The target was a DinB family protein from Bacteroidota. Its site was a largely helical surface running from Gly134 to Leu152, joined by His54, Tyr58, Asp75 and the loop from Ile42 to Asn46.

Target sequence: MNTNEFLASRLEEVFINGTWIANTNYKAQLQKLSWEKATEKIAGLNSVAALTFHINYYLNGILEAFKTGELTIKDQYSFEVKPINNQNQWNNLVETLLTNAERFIVAVSQMNDEILNSDFFDKKYGTYHRNIEGVIEHSYYHLGQIALINKLLTK

The starting design was a 67-residue minibinder that faced this site with its first and third helices.

Starting sequence: SFAEEIFNELRELLETVEPLIKDEKTKKELRKALEIIKKYLDSGKYNQVYRHSRRFLFQIFEVLNKR

Folding the sequences together gives this model.
């Protein structure tokens, strides 16, 4: 299996069809959730909706950087979720995340080793390979957090 | 960095859930686990930060589920 195919399959695992951490993935955790629970805040924790926005912020920002050549992500904006007041708004955020995950998987599957070993927009960020691994691991961390929050919400 | 963000989130998570944990031995074990993650972060061993952070989350999950 080529490096790009391996990275793309790991992204598909975390977002769409994987079971290795807590026997779950983003699609499974988010699609079963009402907007009321998604927006509920447990003291000191971001809501599931805020975490969903947070992951999508990075996916969308990187996808836009692939188009423009400029990485404009700012961590301070990564939790600026728009208000969610109904199920349709929540469903739209989930669909946007999953669509961007599919777009990111496709983009990664098309990267050859030359691209993967090159600088991720700026030398200070390291290689594409390193940053894609970072996205995978960051996404797994927040998946675990979402699963924990959902357990706390279910009584 | 993602590793730094994860550590900060784990610290806040422990602060939030620690009052729900009655067993002092368990609290001490979780604090030590967080300190180990901090040491990996400070030494730039980011793969170890990721691995131990996932284990830390599962430890918290198991503790809360046993209550």
């Amino acid at each position: 299996m080529n490096t790009n195919e391996f990275l793309a399959s790991r992204l598909e695992e975390v977002f769409i069809n994987g079971t290795w951490i807590a026997n779950t993935n983003y699609k499974a955790q988010l699609q079963k959730l009402s907007w009321e629970k998604a927006t509920e805040k447990i003291a000191g924790l971001n809501s599931v909706a805020a975490l969903t926005f947070h992951i999508n912020y990075y996916l969308n920002g990187i996808l836009e950087a692939f188009k423009t050549g400029e990485l404009t992500i700012k961590d301070q904006y990564s939790f600026e979720v728009k208000p969610i007041n109904n199920q349709n708004q929540w469903n739209n955020l989930v669909e946007t995340l999953l669509t961007n995950a599919e777009r990111f998987i496709v983009a990664v599957s098309q990267m050859n080793d030359e691209i993967l070993n090159s600088d991720f927009f700026d030398k200070k960020y390291g290689t594409y390979h390193r940053n894609i691994e970072g996205v995978i691991e960051h996404s797994y961390y927040h998946l675990g957090q979402i699963a924990l929050i959902n357990k706390l919400l279910t009584k | 960095s993602f590793a730094e963000e994860i550590f900060n989130e784990l610290r806040e998570l422990l602060e939030t859930v620690e009052p729900l944990i009655k067993d002092e031995k368990t609290k001490k074990e979780l604090r030590k686990a967080l300190e180990i993650i901090k040491k990996y972060l400070d030494s730039g061993k980011y793969n170890q930060v990721y691995r131990h952070s996932r284990r830390f989350l599962f430890q918290i999950f198991e503790v809360l589920n046993k209550r």

All structures and binding outcomes here were computed, and none was measured. Mutations were always in the binder, and each variant was built on and compared with the running best.

The first variant put isoleucine in place of Arg54, which formed a salt bridge with target Glu137, and serine in place of Phe61, which lay against target Leu148 and Lys151. It was expected to be a weaker binder and was dropped. No reliable pose emerged, and neither mutation could be singled out.

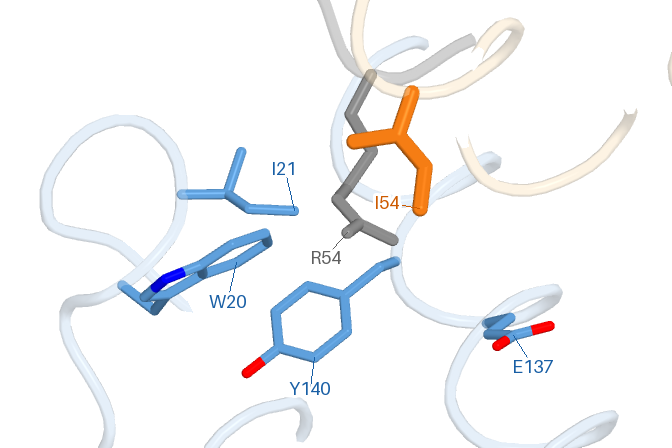
Isoleucine in place of binder Arg54 near target Glu137 and Tyr140, with the old side chain gray, the new one orange and target residues blue. Dashes in these pictures mark polar contacts in a single prediction; the discussion ignores those that don't recur across predictions.

Next came glutamine in place of Glu5, tyrosine in place of Glu9, lysine in place of Tyr50 and glutamine in place of Phe61. Glu5 had hydrogen-bonded to target His54, His138 and His142, while the others rested on target Tyr141, Glu137 and the Leu148 patch, respectively. Predicted affinity was lower, and the starting design stayed. The complex was too uncertain to show why.

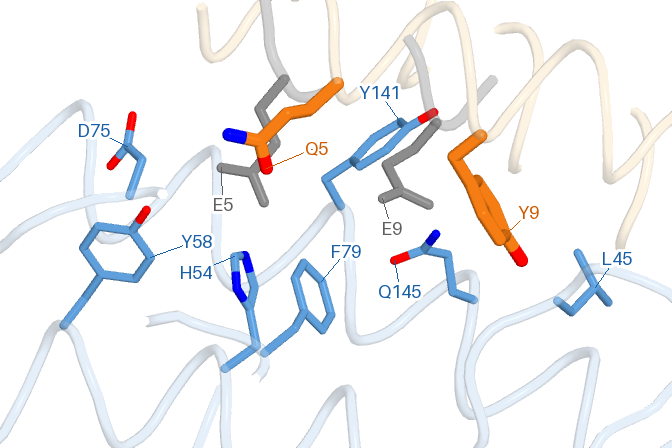
Tyrosine in place of Glu9 and glutamine in place of Glu5, with target His54, Tyr141 and Gln145.

Serine in place of Glu9, against target Tyr141, was then combined with histidine in place of Thr26, lysine in place of Phe58 and alanine in place of Lys66, none of which steadily touched the target. The set was predicted to be advantageous and became the running best. Ser9 hydrogen-bonded to target Tyr141 and Gln145, and binder Asn65 gained a hydrogen bond to target Lys151. A short hydroxyl side chain may have fitted better than glutamate, though the other mutations could have contributed.

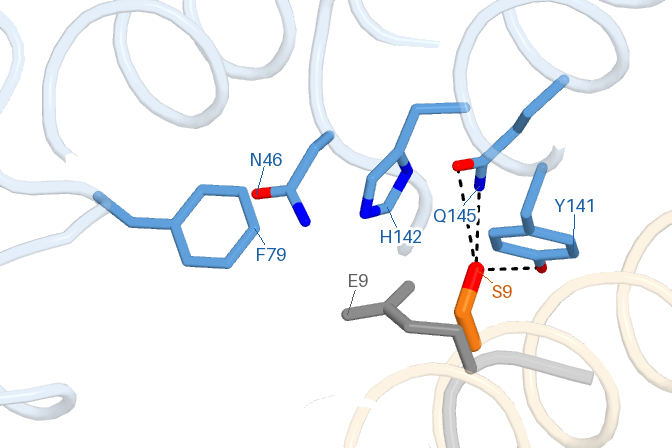
Serine in place of Glu9, with target Tyr141, His142 and Gln145.

Valine in place of Thr16, which touched target Leu45, was tried alone. It was predicted to strengthen binding and was kept. Valine reached target Ala43 as well as Leu45, and exchanging a hydroxyl for a methyl probably suited this nonpolar stretch of loop.

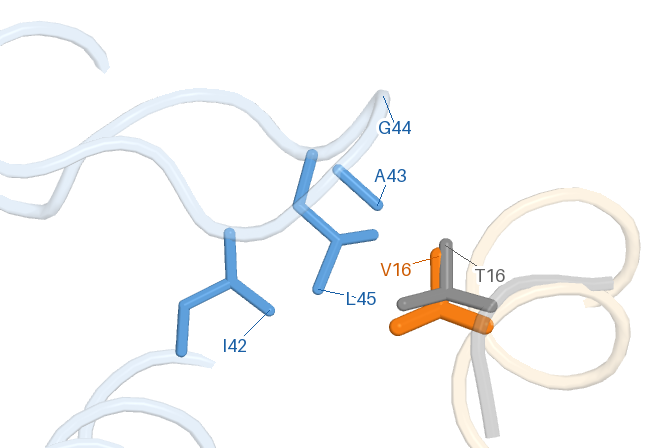
Valine in place of Thr16, beside the target loop from Ile42 to Leu45.

Isoleucine in place of Arg54, the partner of target Glu137, was then tested by itself. Predicted affinity was much lower, and arginine stayed. The variant could not be placed with confidence, suggesting that the design at this stage leaned on the salt bridge.

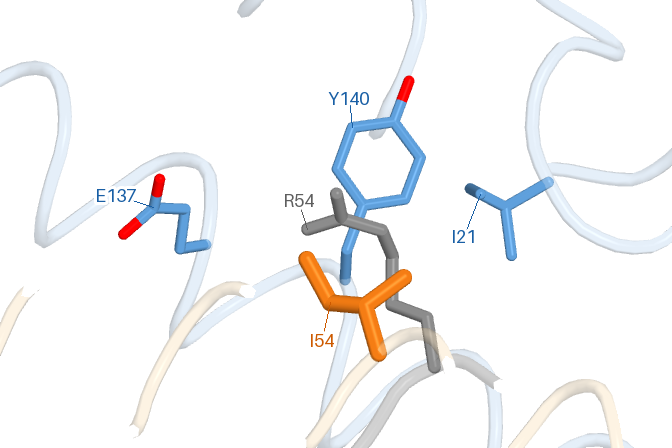
Isoleucine in place of Arg54, with target Ile21, Glu137 and Tyr140.

Another variant joined isoleucine in place of Arg54 to aspartate in place of Glu5, at the target's histidine cluster, and glutamate in place of Gln48, which had no steady contact. This was predicted to be very damaging and was discarded. There was no dependable pose, and since the arginine mutation alone had done as much, little could be learned about the others.

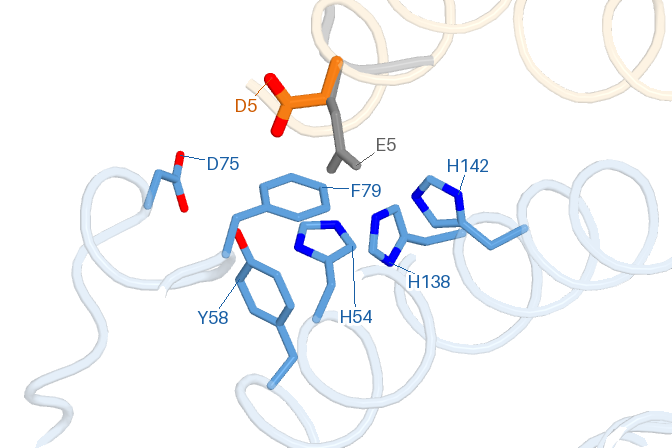
Aspartate in place of Glu5 near target His54, His138 and His142, with the variant laid onto the earlier design's pose.

The first helix then took methionine in place of Phe2, aspartate in place of both Glu5 and Ser9, and proline in place of Val17. Phe2 had nestled among target Tyr58, Gly134, Val135 and His138. Glu5 bonded to the target histidines, Ser9 to target Tyr141 and Gln145, and Val17 grazed target Leu152. The variant was expected to be a far weaker binder and was set aside. Its pose was unresolved; losing the aromatic ring and putting proline in a helix were both plausible causes.

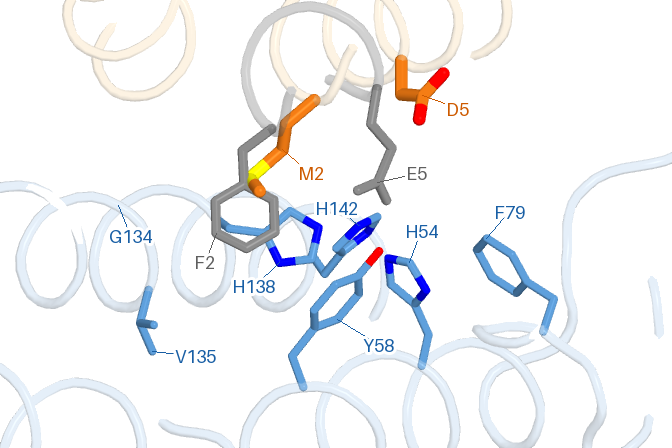
Methionine in place of Phe2 and aspartate in place of Glu5, with target His54, Tyr58, His138 and His142.

Valine in place of Leu13, which lay on target Leu45 and Leu148, came with aspartate in place of Asn65, the hydrogen-bond partner of target Lys151. Predicted affinity was higher, and both were carried forward. Asp65 formed a salt bridge with the lysine, while Val13 only brushed its target neighbors. The charge pair was the likelier explanation, but it was not isolated.

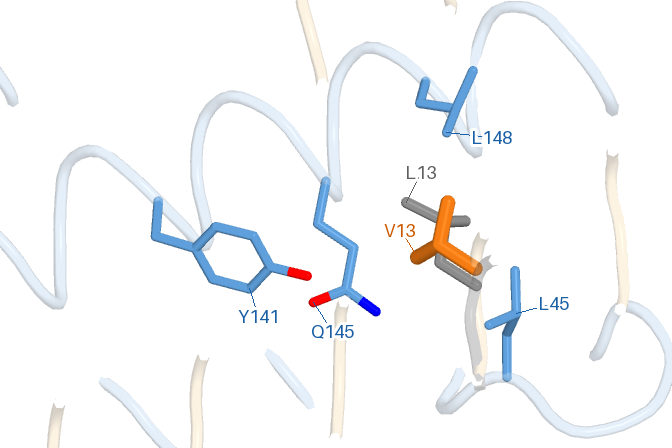
Valine in place of Leu13, with target Leu45, Tyr141, Gln145 and Leu148.

The next variant had aspartate in place of Glu5, at the target histidines, serine in place of Leu10, against target Tyr141, and arginine in place of Ile36, which made no lasting contact. It was expected to be a stronger binder and became the running best. Asp5 kept the histidine bonds, and Ser10 added a side-chain hydrogen bond to Tyr141. The backbone of binder Ser1 bonded to target Asp75, although Ser9 lost its hydrogen bonds. Shorter side chains may have let the helix settle more comfortably.

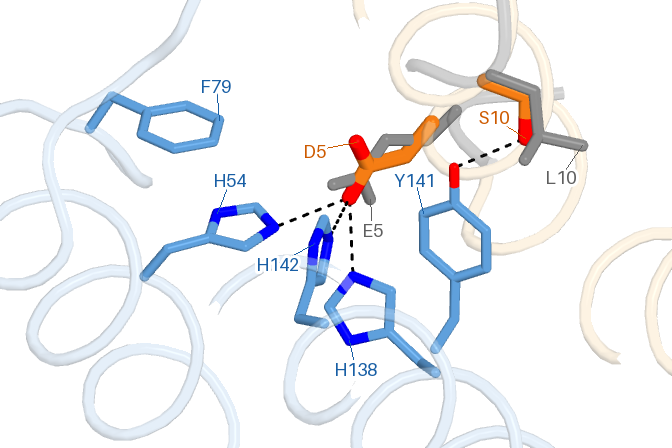
Aspartate in place of Glu5 and serine in place of Leu10, with target His54, His138, Tyr141 and His142.

Glycine in place of Ser53, which touched target Tyr141, was paired with serine in place of Phe61, by then against target Ile21, Ala147, Leu148 and Lys151. The pair was predicted to strengthen binding and was retained. Gly53 scarcely met the tyrosine, Ser61 hydrogen-bonded to Lys151, and binder Leu57 reached target Gln145. Removing bulk perhaps let the third helix seat better.

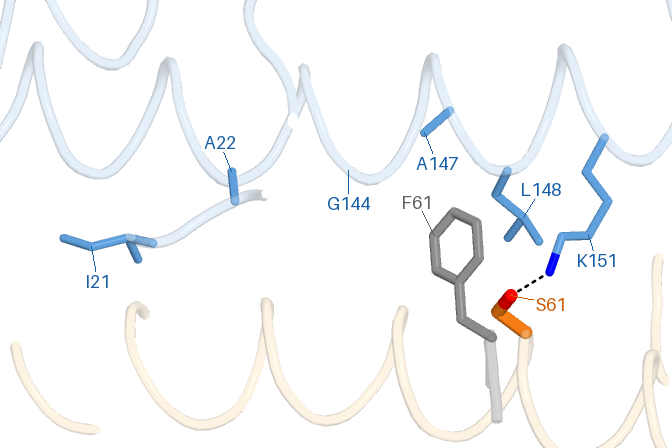
Serine in place of Phe61, with target Ile21, Ala147, Leu148 and Lys151.

Then came alanine in place of Tyr50, which covered target Gly134 and Glu137, and proline in place of Gly53, at the edge of target Tyr141. These were predicted to weaken binding sharply and were not kept. Ala50 touched only Glu137, and Pro53 pressed on Tyr141. Lost aromatic packing, a helix strained by proline, or both could have been responsible.

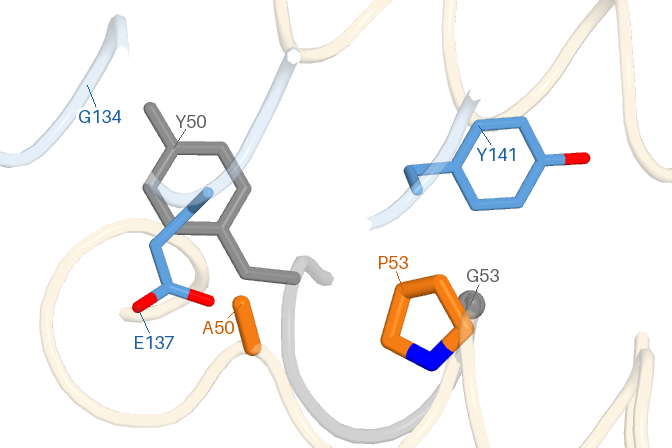
Alanine in place of Tyr50 and proline in place of Gly53, with target Gly134, Glu137 and Tyr141.

Alanine in place of Val16 shortened a side chain resting on target Gly44 and Leu45. The mutation was predicted to be tolerated, without clear gain, so valine remained. Alanine still touched Leu45, suggesting that a small nonpolar group was enough.

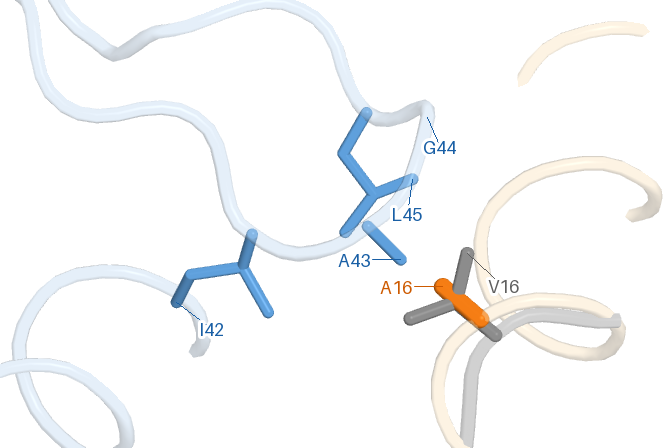
Alanine in place of Val16, with target Ala43, Gly44 and Leu45.

Valine in place of Ile6 and histidine in place of Gly53 altered positions that both bordered target Tyr141. Predicted affinity was far lower, and neither was adopted. Both new residues touched the tyrosine, but binder Tyr50 lost target Gly134 and binder Arg54 lost target Tyr140. The histidine ring may have wedged the third helix away.

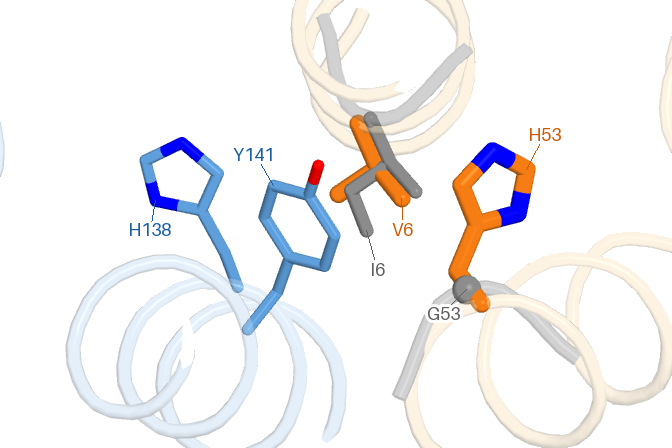
Valine in place of Ile6 and histidine in place of Gly53, with target His138 and Tyr141.

A broader variant put asparagine in place of Phe2, arginine in place of Ile6, phenylalanine in place of Tyr50 and lysine in place of Ile60. The old residues had sat on the target's Tyr58 pocket, Tyr141, the Gly134 and Glu137 patch, and Leu148, respectively. It was predicted to be severely damaging and was dropped. No trustworthy pose was found, though polar groups at formerly nonpolar contacts were a likely liability.

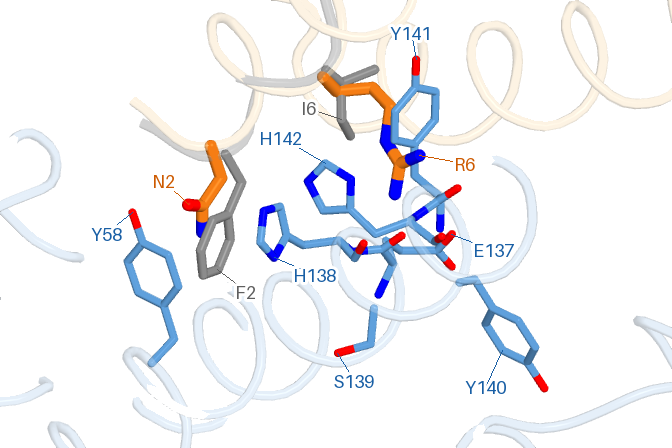
Asparagine in place of Phe2 and arginine in place of Ile6 near target Tyr58, His138 and Tyr141, with the variant laid onto the earlier design's pose.

Glutamine in place of Phe2, in that same pocket, accompanied threonine in place of Val13, which touched target Gln145. The result was expected to be a much weaker binder, leaving the running best unchanged. Gln2 retained only target His138, and Thr13 made glancing contacts. The underfilled pocket seemed the likelier cause.

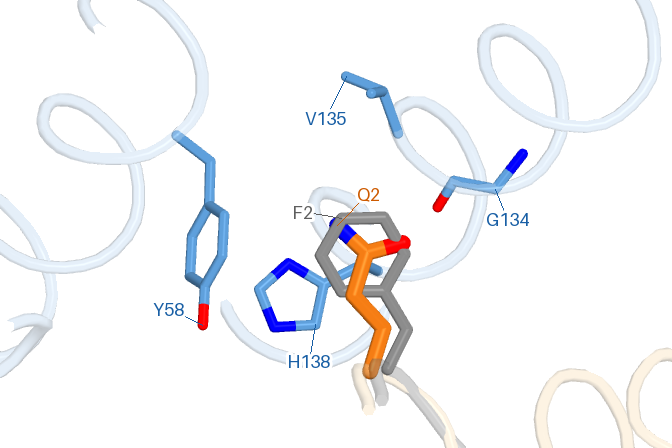
Glutamine in place of Phe2, with target Tyr58, Gly134, Val135 and His138.

Valine in place of Ile6, on target Tyr141, was next combined with isoleucine in place of Arg54, on target Glu137 and Tyr140, and glutamate in place of Ser61, bonded to target Lys151. Predicted affinity was about the same, and the running best stood. Val6 kept its contact, Ile54 lay against target Tyr140 and Tyr141, and Glu61 formed a salt bridge with Lys151. That bridge, or the mutations accumulated earlier, may have made the arginine dispensable here.

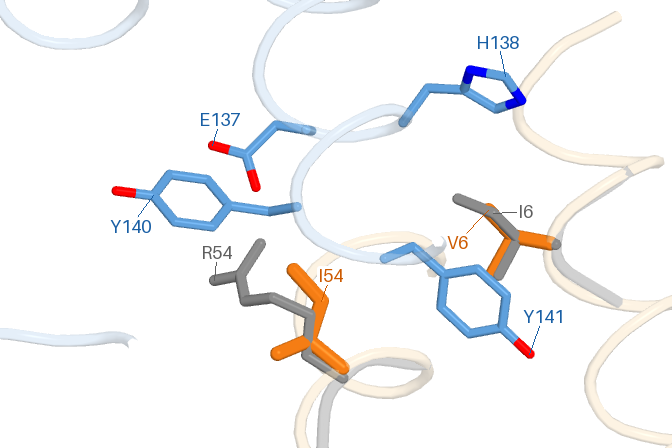
Isoleucine in place of Arg54 and valine in place of Ile6, with target Glu137, Tyr140 and Tyr141.

Asparagine in place of Phe2, from the target's Tyr58 pocket, was tried with valine in place of Asp65, the salt-bridge partner of target Lys151. This was predicted to weaken binding greatly and was discarded. Asn2 reached only target His138, and Val65 hardly met the lysine, so the binder had probably loosened at both ends of the site.

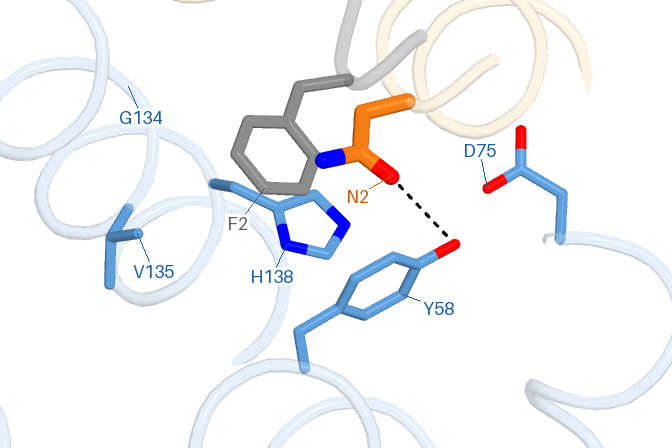
Asparagine in place of Phe2, with target Tyr58, Gly134, Val135 and His138.

Serine in place of Phe2, in the pocket, came with valine in place of Ile6 and phenylalanine in place of Gly53, both beside target Tyr141. The combination was predicted to be highly damaging and was not kept. Without a credible pose, an emptied pocket and crowding at binder position 53 were only plausible explanations.

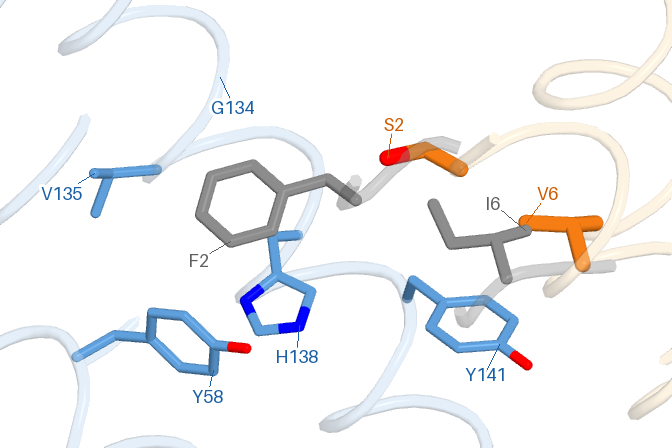
Serine in place of Phe2 and valine in place of Ile6, with target Tyr58, Val135, His138 and Tyr141.

The overall best was the design completed by Gly53 and Ser61. It had a confidently modelled interface and was expected to be a far stronger binder than the start.

Final sequence: SFAEDIFNSSREVLEVVEPLIKDEKHKKELRKALERIKKYLDSGKYNQVYRHGRRFLKQISEVLDAR

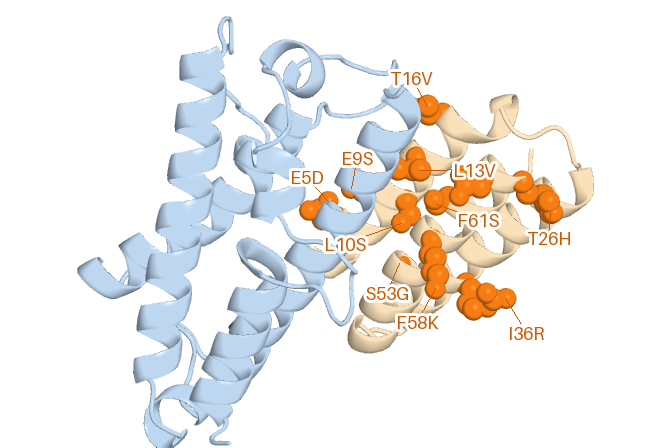
The final complex, with the target pale blue, the binder pale orange and side chains that differ from the start as orange spheres.

The predictions favored an aromatic ring at binder position 2, among target Tyr58, Gly134, Val135 and His138. Every variant lacking it fared much worse, although each carried other mutations. They also favored a carboxylate at position 5 for the target histidines, serines at 9 and 10 beside target Tyr141, and small nonpolar residues at 13 and 16, the latter against the target's Leu45 loop.

On the binder's third helix, the favored pattern was Tyr50 over target Gly134, nonpolar Leu57 and Ile60 along the target helix, and polar or acidic residues at 61 and 65 facing target Lys151. Arg54 opposite target Glu137 was the safer choice, though replaceable in one later combination. The mutations to avoid, judged mostly from combined variants, were polar residues at binder position 2, bulky rings at 53 and proline within the contacting helices.